Interviewer: The target is peptide deformylase from Bacillales, the enzyme that removes the formyl group from newly made proteins. Its sequence is: MCVIYLVDEHGIEHEYFFINPKIIRESVHKIYLPQGEGCLSVDRPIYGIVPRNERITVKYKNLYGEEKILKLKGHASIVAQHEIDHLNGVMFFEHIDKVSPLSPPNNATSIY

The starting design is a 72-residue minibinder: QRELEERRVIAEVAIKLMRQAARRSKSRREFQREARRAERELYRLARRFGFKPRRSFSAMFGDKPQFLAFTV

This is the structural model for those sequences.
Amino acid sequence: MCVIYLVDEHGIEHEYFFINPKIIRESVHKIYLPQGEGCLSVDRPIYGIVPRNERITVKYKNLYGEEKILKLKGHASIVAQHEIDHLNGVMFFEHIDKVSPLSPPNNATSIY
Amino acid sequence: QRELEERRVIAEVAIKLMRQAARRSKSRREFQREARRAERELYRLARRFGFKPRRSFSAMFGDKPQFLAFTV
Repeated sequence: MCVIYLVDEHGIEHEYFFINPKIIRESVHKIYLPQGEGCLSVDRPIYGIVPRNERITVKYKNLYGEEKILKLKGHASIVAQHEIDHLNGVMFFEHIDKVSPLSPPNNATSIY
Repeated sequence: QRELEERRVIAEVAIKLMRQAARRSKSRREFQREARRAERELYRLARRFGFKPRRSFSAMFGDKPQFLAFTV
């Protein structure tokens, strides 16, 4: 289960509750947080660009066991992909280019 | 079912703590401190119900909290 609290660029609060989420569709275009990603349980910052799909479609169950489909973009897409990776045992730094960690891919843009 | 109810309890506590951390924090240092406190409480609660907590994710853009996430 992923619990997500997000404040968008307009200051609007969003809350997401994903039980057994699965990404069923993803965009070709990539985005990234210019400051990188991190986890609160990681004692040291690990710097690097983490490319994410700009848009995803997530299939999940809600807190009442109902199956739902939700399209996410931008910040919400990044956060959802980060958390779904955790369910699969994948950490954000596994996506960072080991040779050029601060260089974004050609098909990726900064979310700002 | 009982497992779904336990997940709902965790989710409701998580959202309250995350909202509090975001709304109360006026600085990066304060946000990190509040977010770590929330994480500790959620880890204890998840373990009490027998869930294995994964990790929390948080980020700020500039000086403003943008999001928090908790996964079990």

Where does it sit?

Designer: The binder's first helix lies across target strands bearing M1, V3, Y5, E15 and F17, and reaches the target loop at L63 and Y64. Its second strand pairs with the target's N-terminal strand, while its first strand lies near target G38, L40 and H82. All structures and binding effects here are computed, and none of these binders has been made or assayed.

Interviewer: What does F70→L do in the binder's second strand?

Designer: It is predicted to diminish binding. Leucine keeps the backbone hydrogen bond to target V3, but packing shifts elsewhere. Binder R7, I15 and T71 lose touch with target I19, V3 and C2, respectively, while binder M18 gains V3. The ring may help hold the surrounding side chains in place.

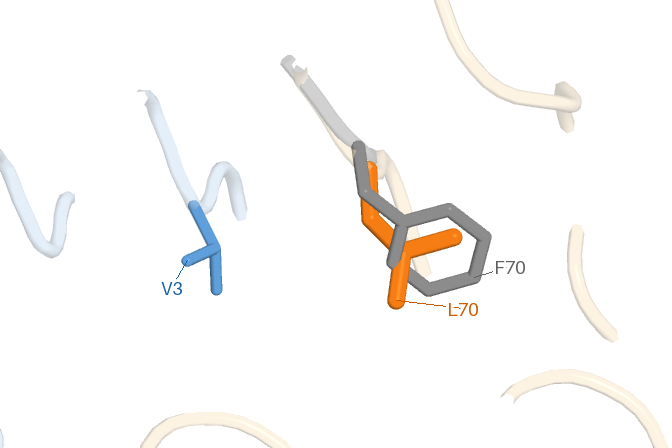
F70→L beside target V3, with the old side chain gray, the new one orange and the target blue. Throughout, dashed lines are the polar contacts of just the one model drawn; the description keeps to bonds found in a majority of the models.

Interviewer: And R23→Y, in the first helix?

Designer: That mutation is expected to hurt. Arginine forms a salt bridge with target E13, whereas the uncharged tyrosine finds no lasting partner. New packing by binder M18 and F61 apparently cannot make up for the lost charge pair.

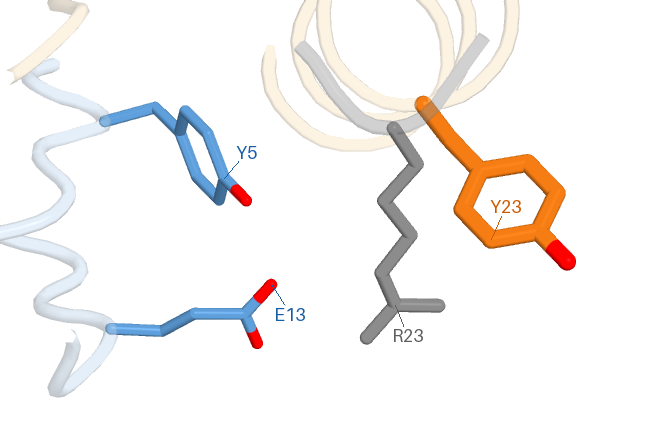
R23→Y with target Y5 and E13.

Interviewer: How does F57→Y fare in the first strand?

Designer: The prediction is diminished binding. Tyrosine still rests against target G38 and H82 and adds E37, so the contacts do not explain the decline. Its hydroxyl may be costly to bury there.

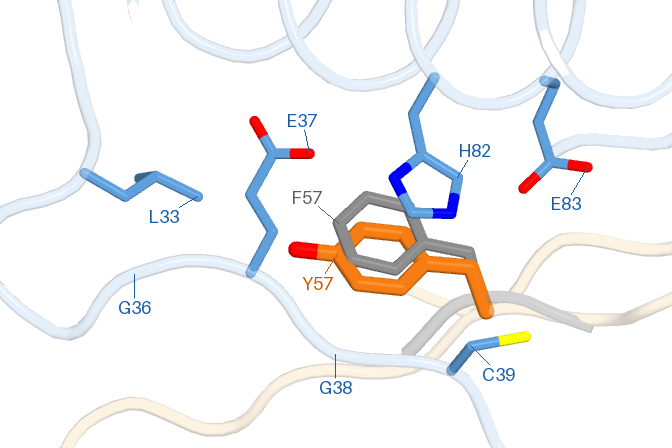
F57→Y among target residues including E37, G38 and H82.

Interviewer: What about reversing a charge in the first helix, with R7→E?

Designer: Predicted binding is about the same. Arginine lies against target M1 and I19, and glutamate keeps only M1. Neither the positive charge nor the I19 contact seems essential. The starting design remains the current lead.

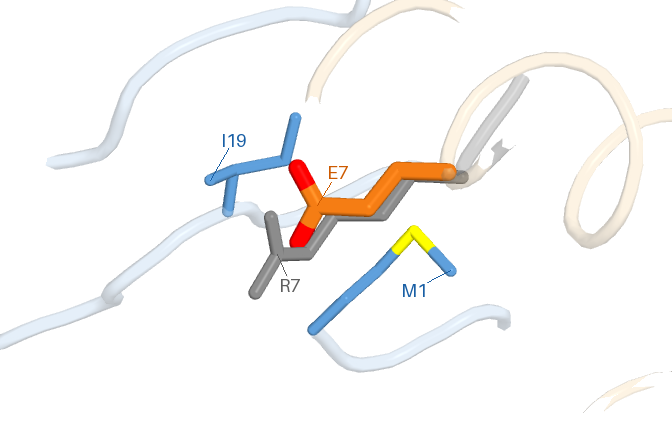
R7→E near target M1 and I19.

Interviewer: What happens with F67→Y in the second strand?

Designer: It is predicted to boost binding, and this variant becomes the current lead. Either ring sits against target L6 and V79, and binder P65 now meets target Y112. The hydroxyl shows no hydrogen bond of its own to the target, so the benefit may come from a small adjustment of the neighboring binder loop.

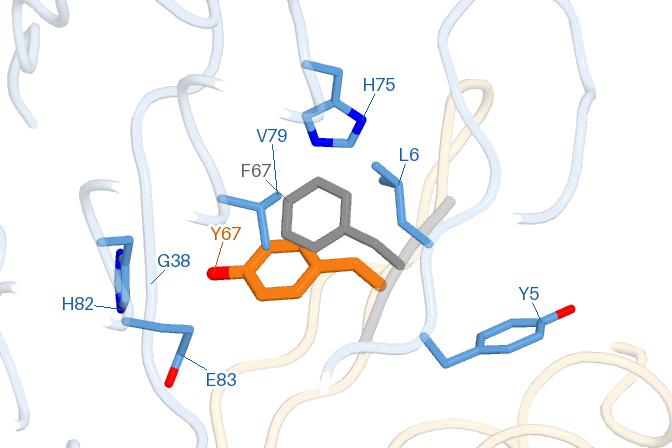
F67→Y among target residues including L6, H75 and V79.

Interviewer: With Y67 carried forward, what does L68→Q do next door?

Designer: It is expected to hurt. The backbone hydrogen bond to target Y5 survives, but binder A11 parts from target M1, and binder S58 loses a hydrogen bond to target H82. The effect looks indirect, perhaps arising from how leucine supports the binder's fold.

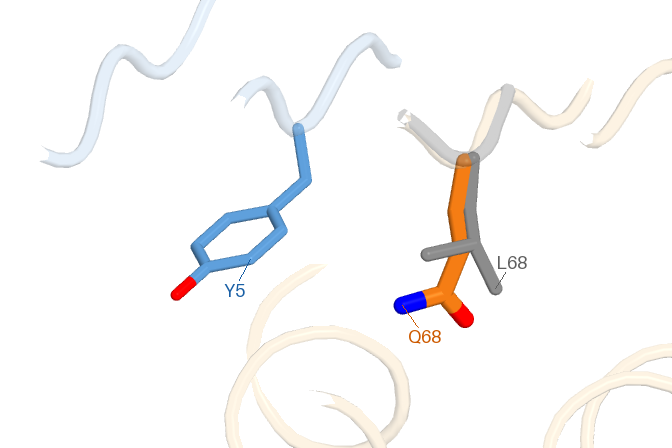
L68→Q beside target Y5.

Interviewer: And I15→W, in the middle of the first helix?

Designer: This is predicted to diminish binding sharply. Isoleucine nestles among target V3, Y5, E15 and F17. Tryptophan reaches target Y16 and L63 and hydrogen-bonds to the backbone of I4, but gives up Y5. Binder A11 also loses target M1 and L63. The bulky ring probably disturbs how the helix sits, despite its added contacts.

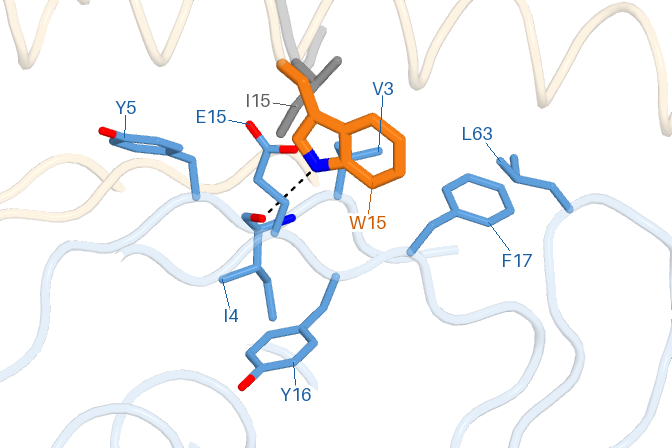
I15→W with target V3, I4, Y5, E15, Y16, F17 and L63.

Interviewer: What about V72→Y at the binder's C terminus?

Designer: It is expected to make little difference, and it is not kept. Both residues touch target M1 and form a backbone hydrogen bond with it. Some contacts elsewhere drop away, including binder I10 with target M1, at no evident cost. The chain end seems to have room for a larger side chain.

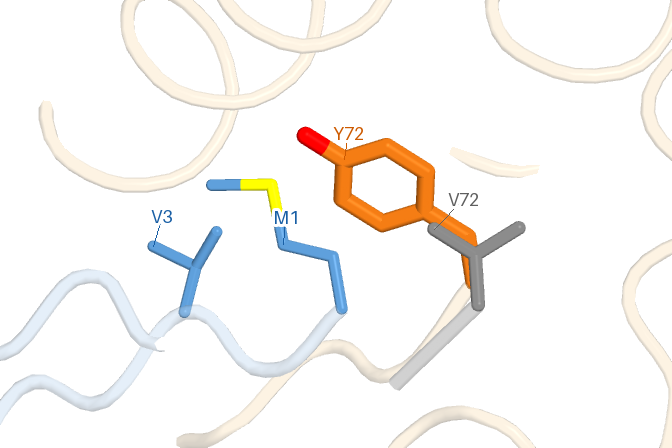
V72→Y near target M1 and V3.

Interviewer: Back in the first helix, how does I15→T fare?

Designer: It is expected to hurt badly. Threonine only grazes target V3, E15 and F17 and no longer reaches Y5. Binder A11 and T71 also lose target M1 and H86, respectively. Threonine branches like isoleucine but is smaller and polar, which likely suits this mostly hydrophobic patch poorly.

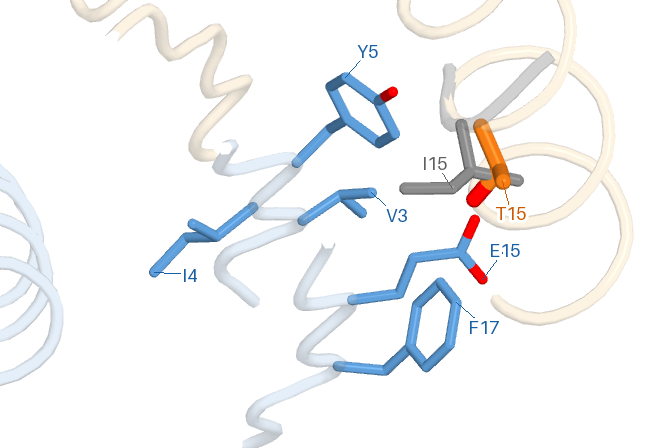
I15→T with target V3, I4, Y5, E15 and F17.

Interviewer: And its neighbor, A14→V?

Designer: Valine there is predicted to diminish binding. Alanine tucks against target V3, while valine holds no consistent target contact, although binder M18 and F70 gain packing on the same target strand. The space may fit only a small side chain, and valine is also less favorable in a helix.

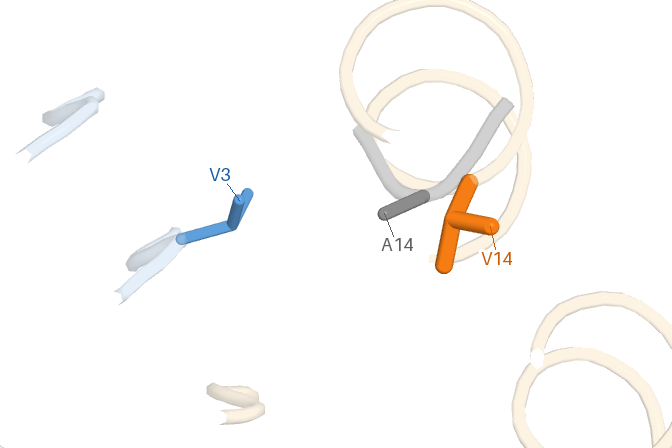
A14→V beside target V3.

Interviewer: What does L68→F do in the second strand?

Designer: It is expected to hurt. Backbone pairing with target Y5 persists, while binder T71 loses target H86. Since both polar glutamine and aromatic phenylalanine fall short, leucine's particular shape may matter, though its direct target contact does not show why.

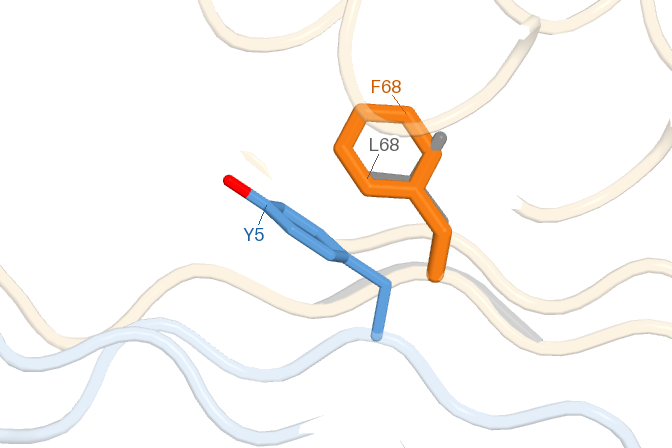
L68→F beside target Y5.

Interviewer: What about I15→L, exchanging one isomer for another?

Designer: Binding is predicted to diminish greatly. Leucine retains target V3, E15 and F17 but misses Y5, and binder A11 comes away from target M1. Tryptophan and threonine share those losses, suggesting that isoleucine's exact shape lets it reach Y5 while keeping the helix seated.

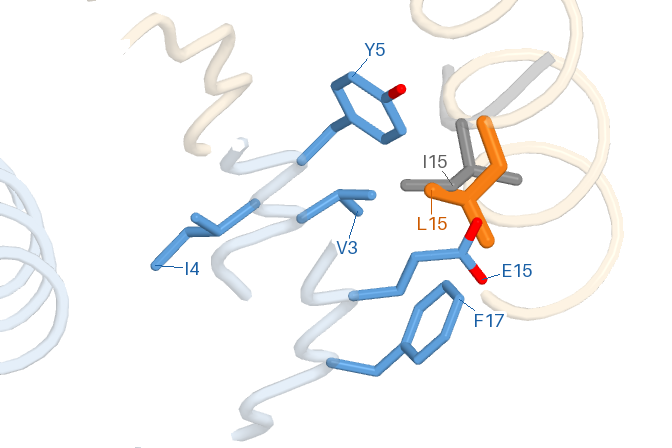
I15→L with target V3, I4, Y5, E15 and F17.

Interviewer: And L4→I, near the start of that helix?

Designer: That exchange is expected to hurt. Leucine presses against target L63 and Y64, whereas isoleucine only brushes them and G65. Moving the branch closer to the backbone probably takes bulk away from where the target loop meets it.

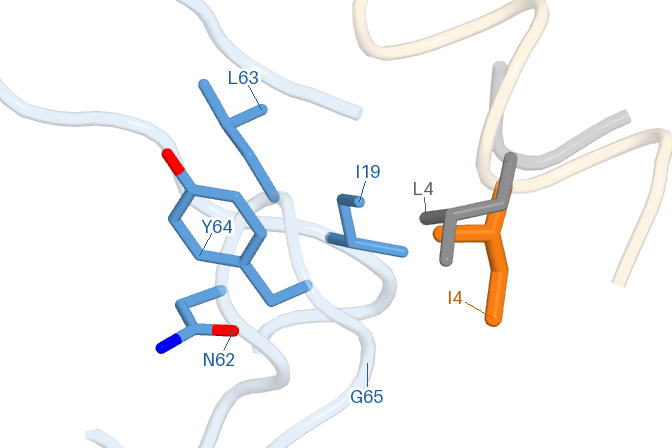
L4→I near target I19, N62, L63, Y64 and G65.

Interviewer: How does R55→S fare in the loop before the first strand?

Designer: Predicted binding is essentially unchanged, so the current lead stays. In that design, arginine makes only glancing contact with target S41, and serine has no stable contact. There seems to be little to lose.

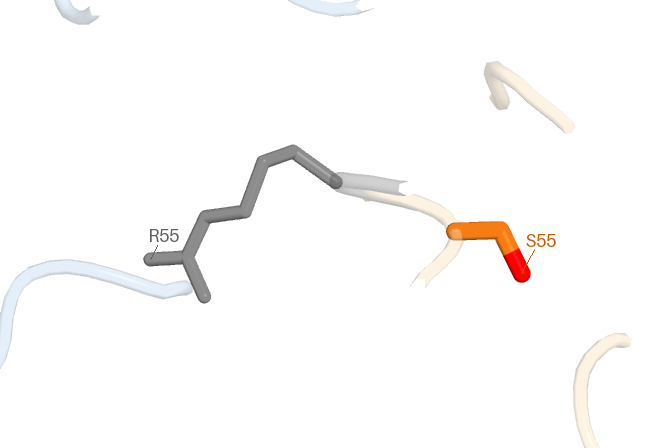
R55→S with the old binder overlaid on the new pose and no target residue near enough to draw.

Interviewer: What happens with L4→V in the first helix?

Designer: It is predicted to diminish binding severely. Valine loses target Y64 and scarcely reaches L63. Elsewhere, binder P65 gains target V7 and binder T71 loses target H86. Together with the isoleucine result, this suggests that the position needs leucine's reach as well as its hydrophobicity.

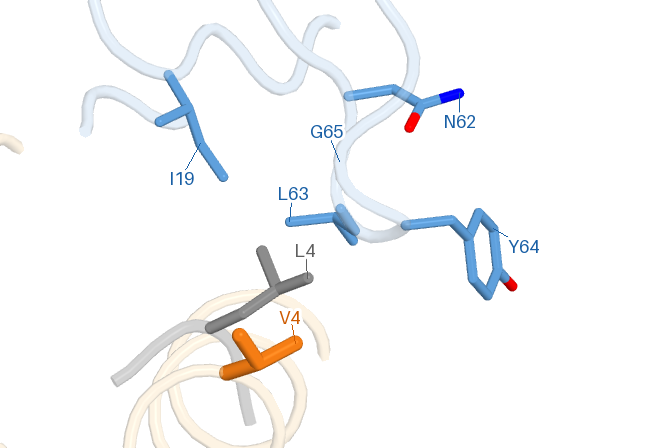
L4→V near target I19, N62, L63, Y64 and G65.

Interviewer: And R19→N, further along the helix?

Designer: This mutation is expected to hurt a great deal. Arginine lies along target Y5 and forms a salt bridge with E15, while the short, neutral asparagine hardly meets either. Binder I15 also loses target Y5, and binder R23 loses its bridge to target E13. Despite new packing by binder E39 and F57, arginine's combination of length and charge appears hard to replace.

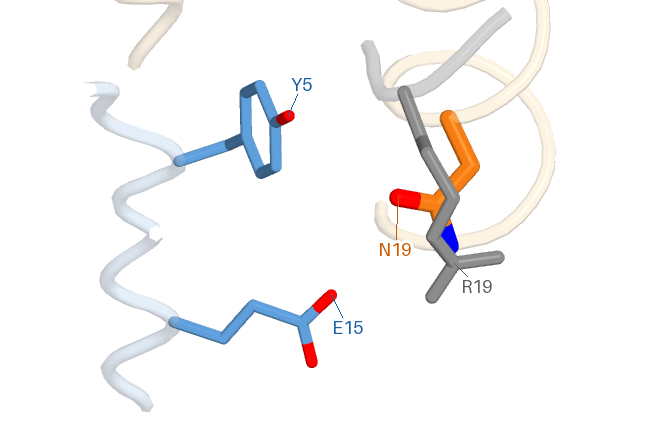
R19→N with target Y5 and E15.

Interviewer: What about A22→Q, a turn beyond that?

Designer: The prediction is strongly diminished binding. Glutamine touches target Y5 as alanine does, but binder A11, A59 and T71 lose target M1, L40 and H86, respectively. A longer side chain in a tight spot may shift the binder enough to loosen distant contacts.

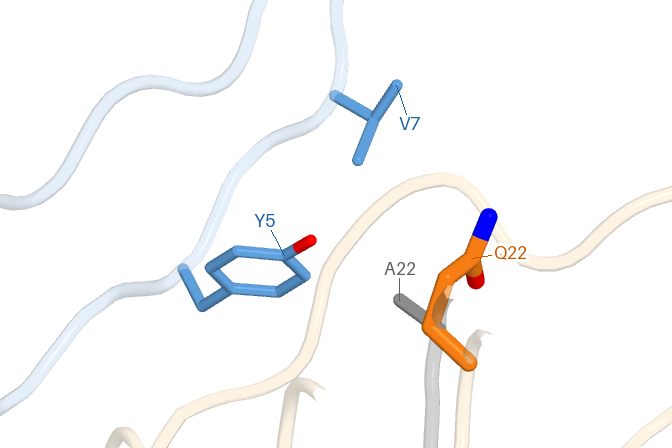
A22→Q near target Y5 and V7.

Interviewer: What does P65→V do in the loop between the binder's strands?

Designer: It is expected to help, and it joins Y67 in the current lead. Proline contacts target D8, H75 and Y112, and valine trades Y112 for E9. Binder F57 and S58 lose hydrogen bonds to target L40 and H82, and binder V72 loses its packing against target M1, so contacts alone do not explain the gain. Valine's preference for an extended backbone may ease entry into the second strand.

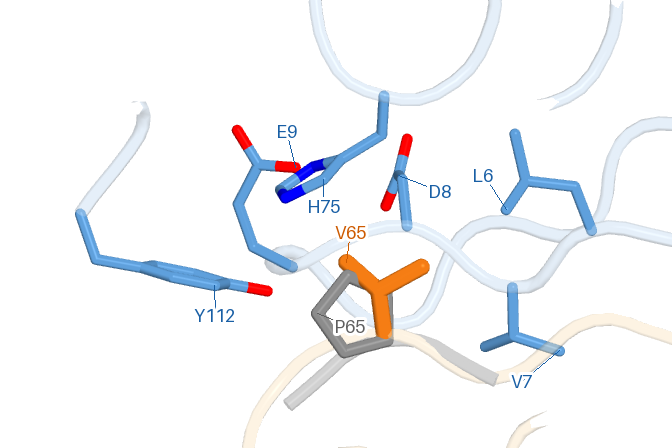
P65→V among target residues including D8, E9, H75 and Y112.

Interviewer: On that background, how does F70→W fare in the second strand?

Designer: It is predicted to diminish binding. The backbone bond to target V3 remains, and those hydrogen bonds from binder F57 and S58 return. However, binder I10, R55 and M60 lose target M1, M91 and L33, respectively. With both smaller leucine and larger tryptophan disfavored, phenylalanine may best fit the available space.

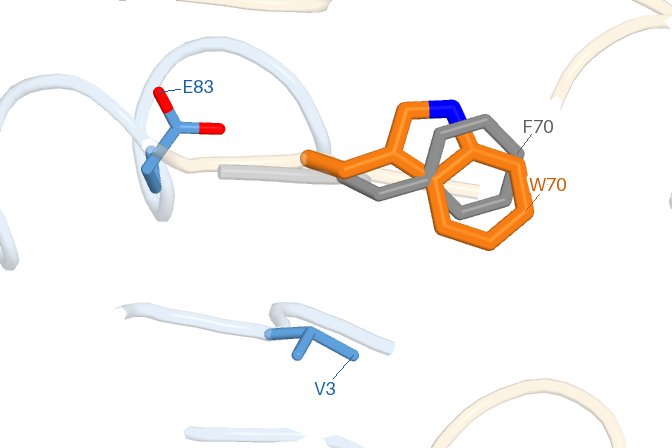
F70→W near target V3 and E83.

Interviewer: Which design is best overall?

Designer: The variant F67→Y/P65→V, whose mutations together are predicted to boost binding over the start. Its interface is modelled with confidence, and its sequence is: QRELEERRVIAEVAIKLMRQAARRSKSRREFQREARRAERELYRLARRFGFKPRRSFSAMFGDKVQYLAFTV

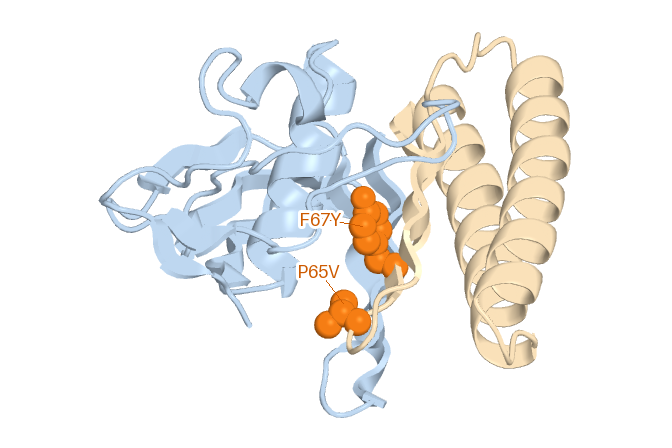
The final complex, with the target pale blue, the binder pale orange and the side chains of F67→Y/P65→V as orange spheres.

Interviewer: So what does this target want from a binder?

Designer: The predictions favor a closely fitted helix beside a paired strand. On the helix, they favor leucine at binder position 4 against target L63 and Y64, and isoleucine at 15 among target V3, Y5 and F17. Alanine suits binder positions 14 and 22, and arginines at 19 and 23 complement target E15 and E13.

In the strand, binder residues 66, 68, 70 and 72 pair through their backbones with target V7, Y5, V3 and M1. Side chains still matter there, with tyrosine preferred at binder position 67, leucine at 68 and phenylalanine at 70, plus valine at 65 in the preceding loop. Binder positions 7, 55 and 72 tolerate the mutations considered.

The predictions argue against reshaping binder L4 or I15, enlarging A14 or A22, removing the charge of R19 or R23, and adding a hydroxyl to F57. Even an isomer, or a side chain that touches more of the target, can diminish predicted binding.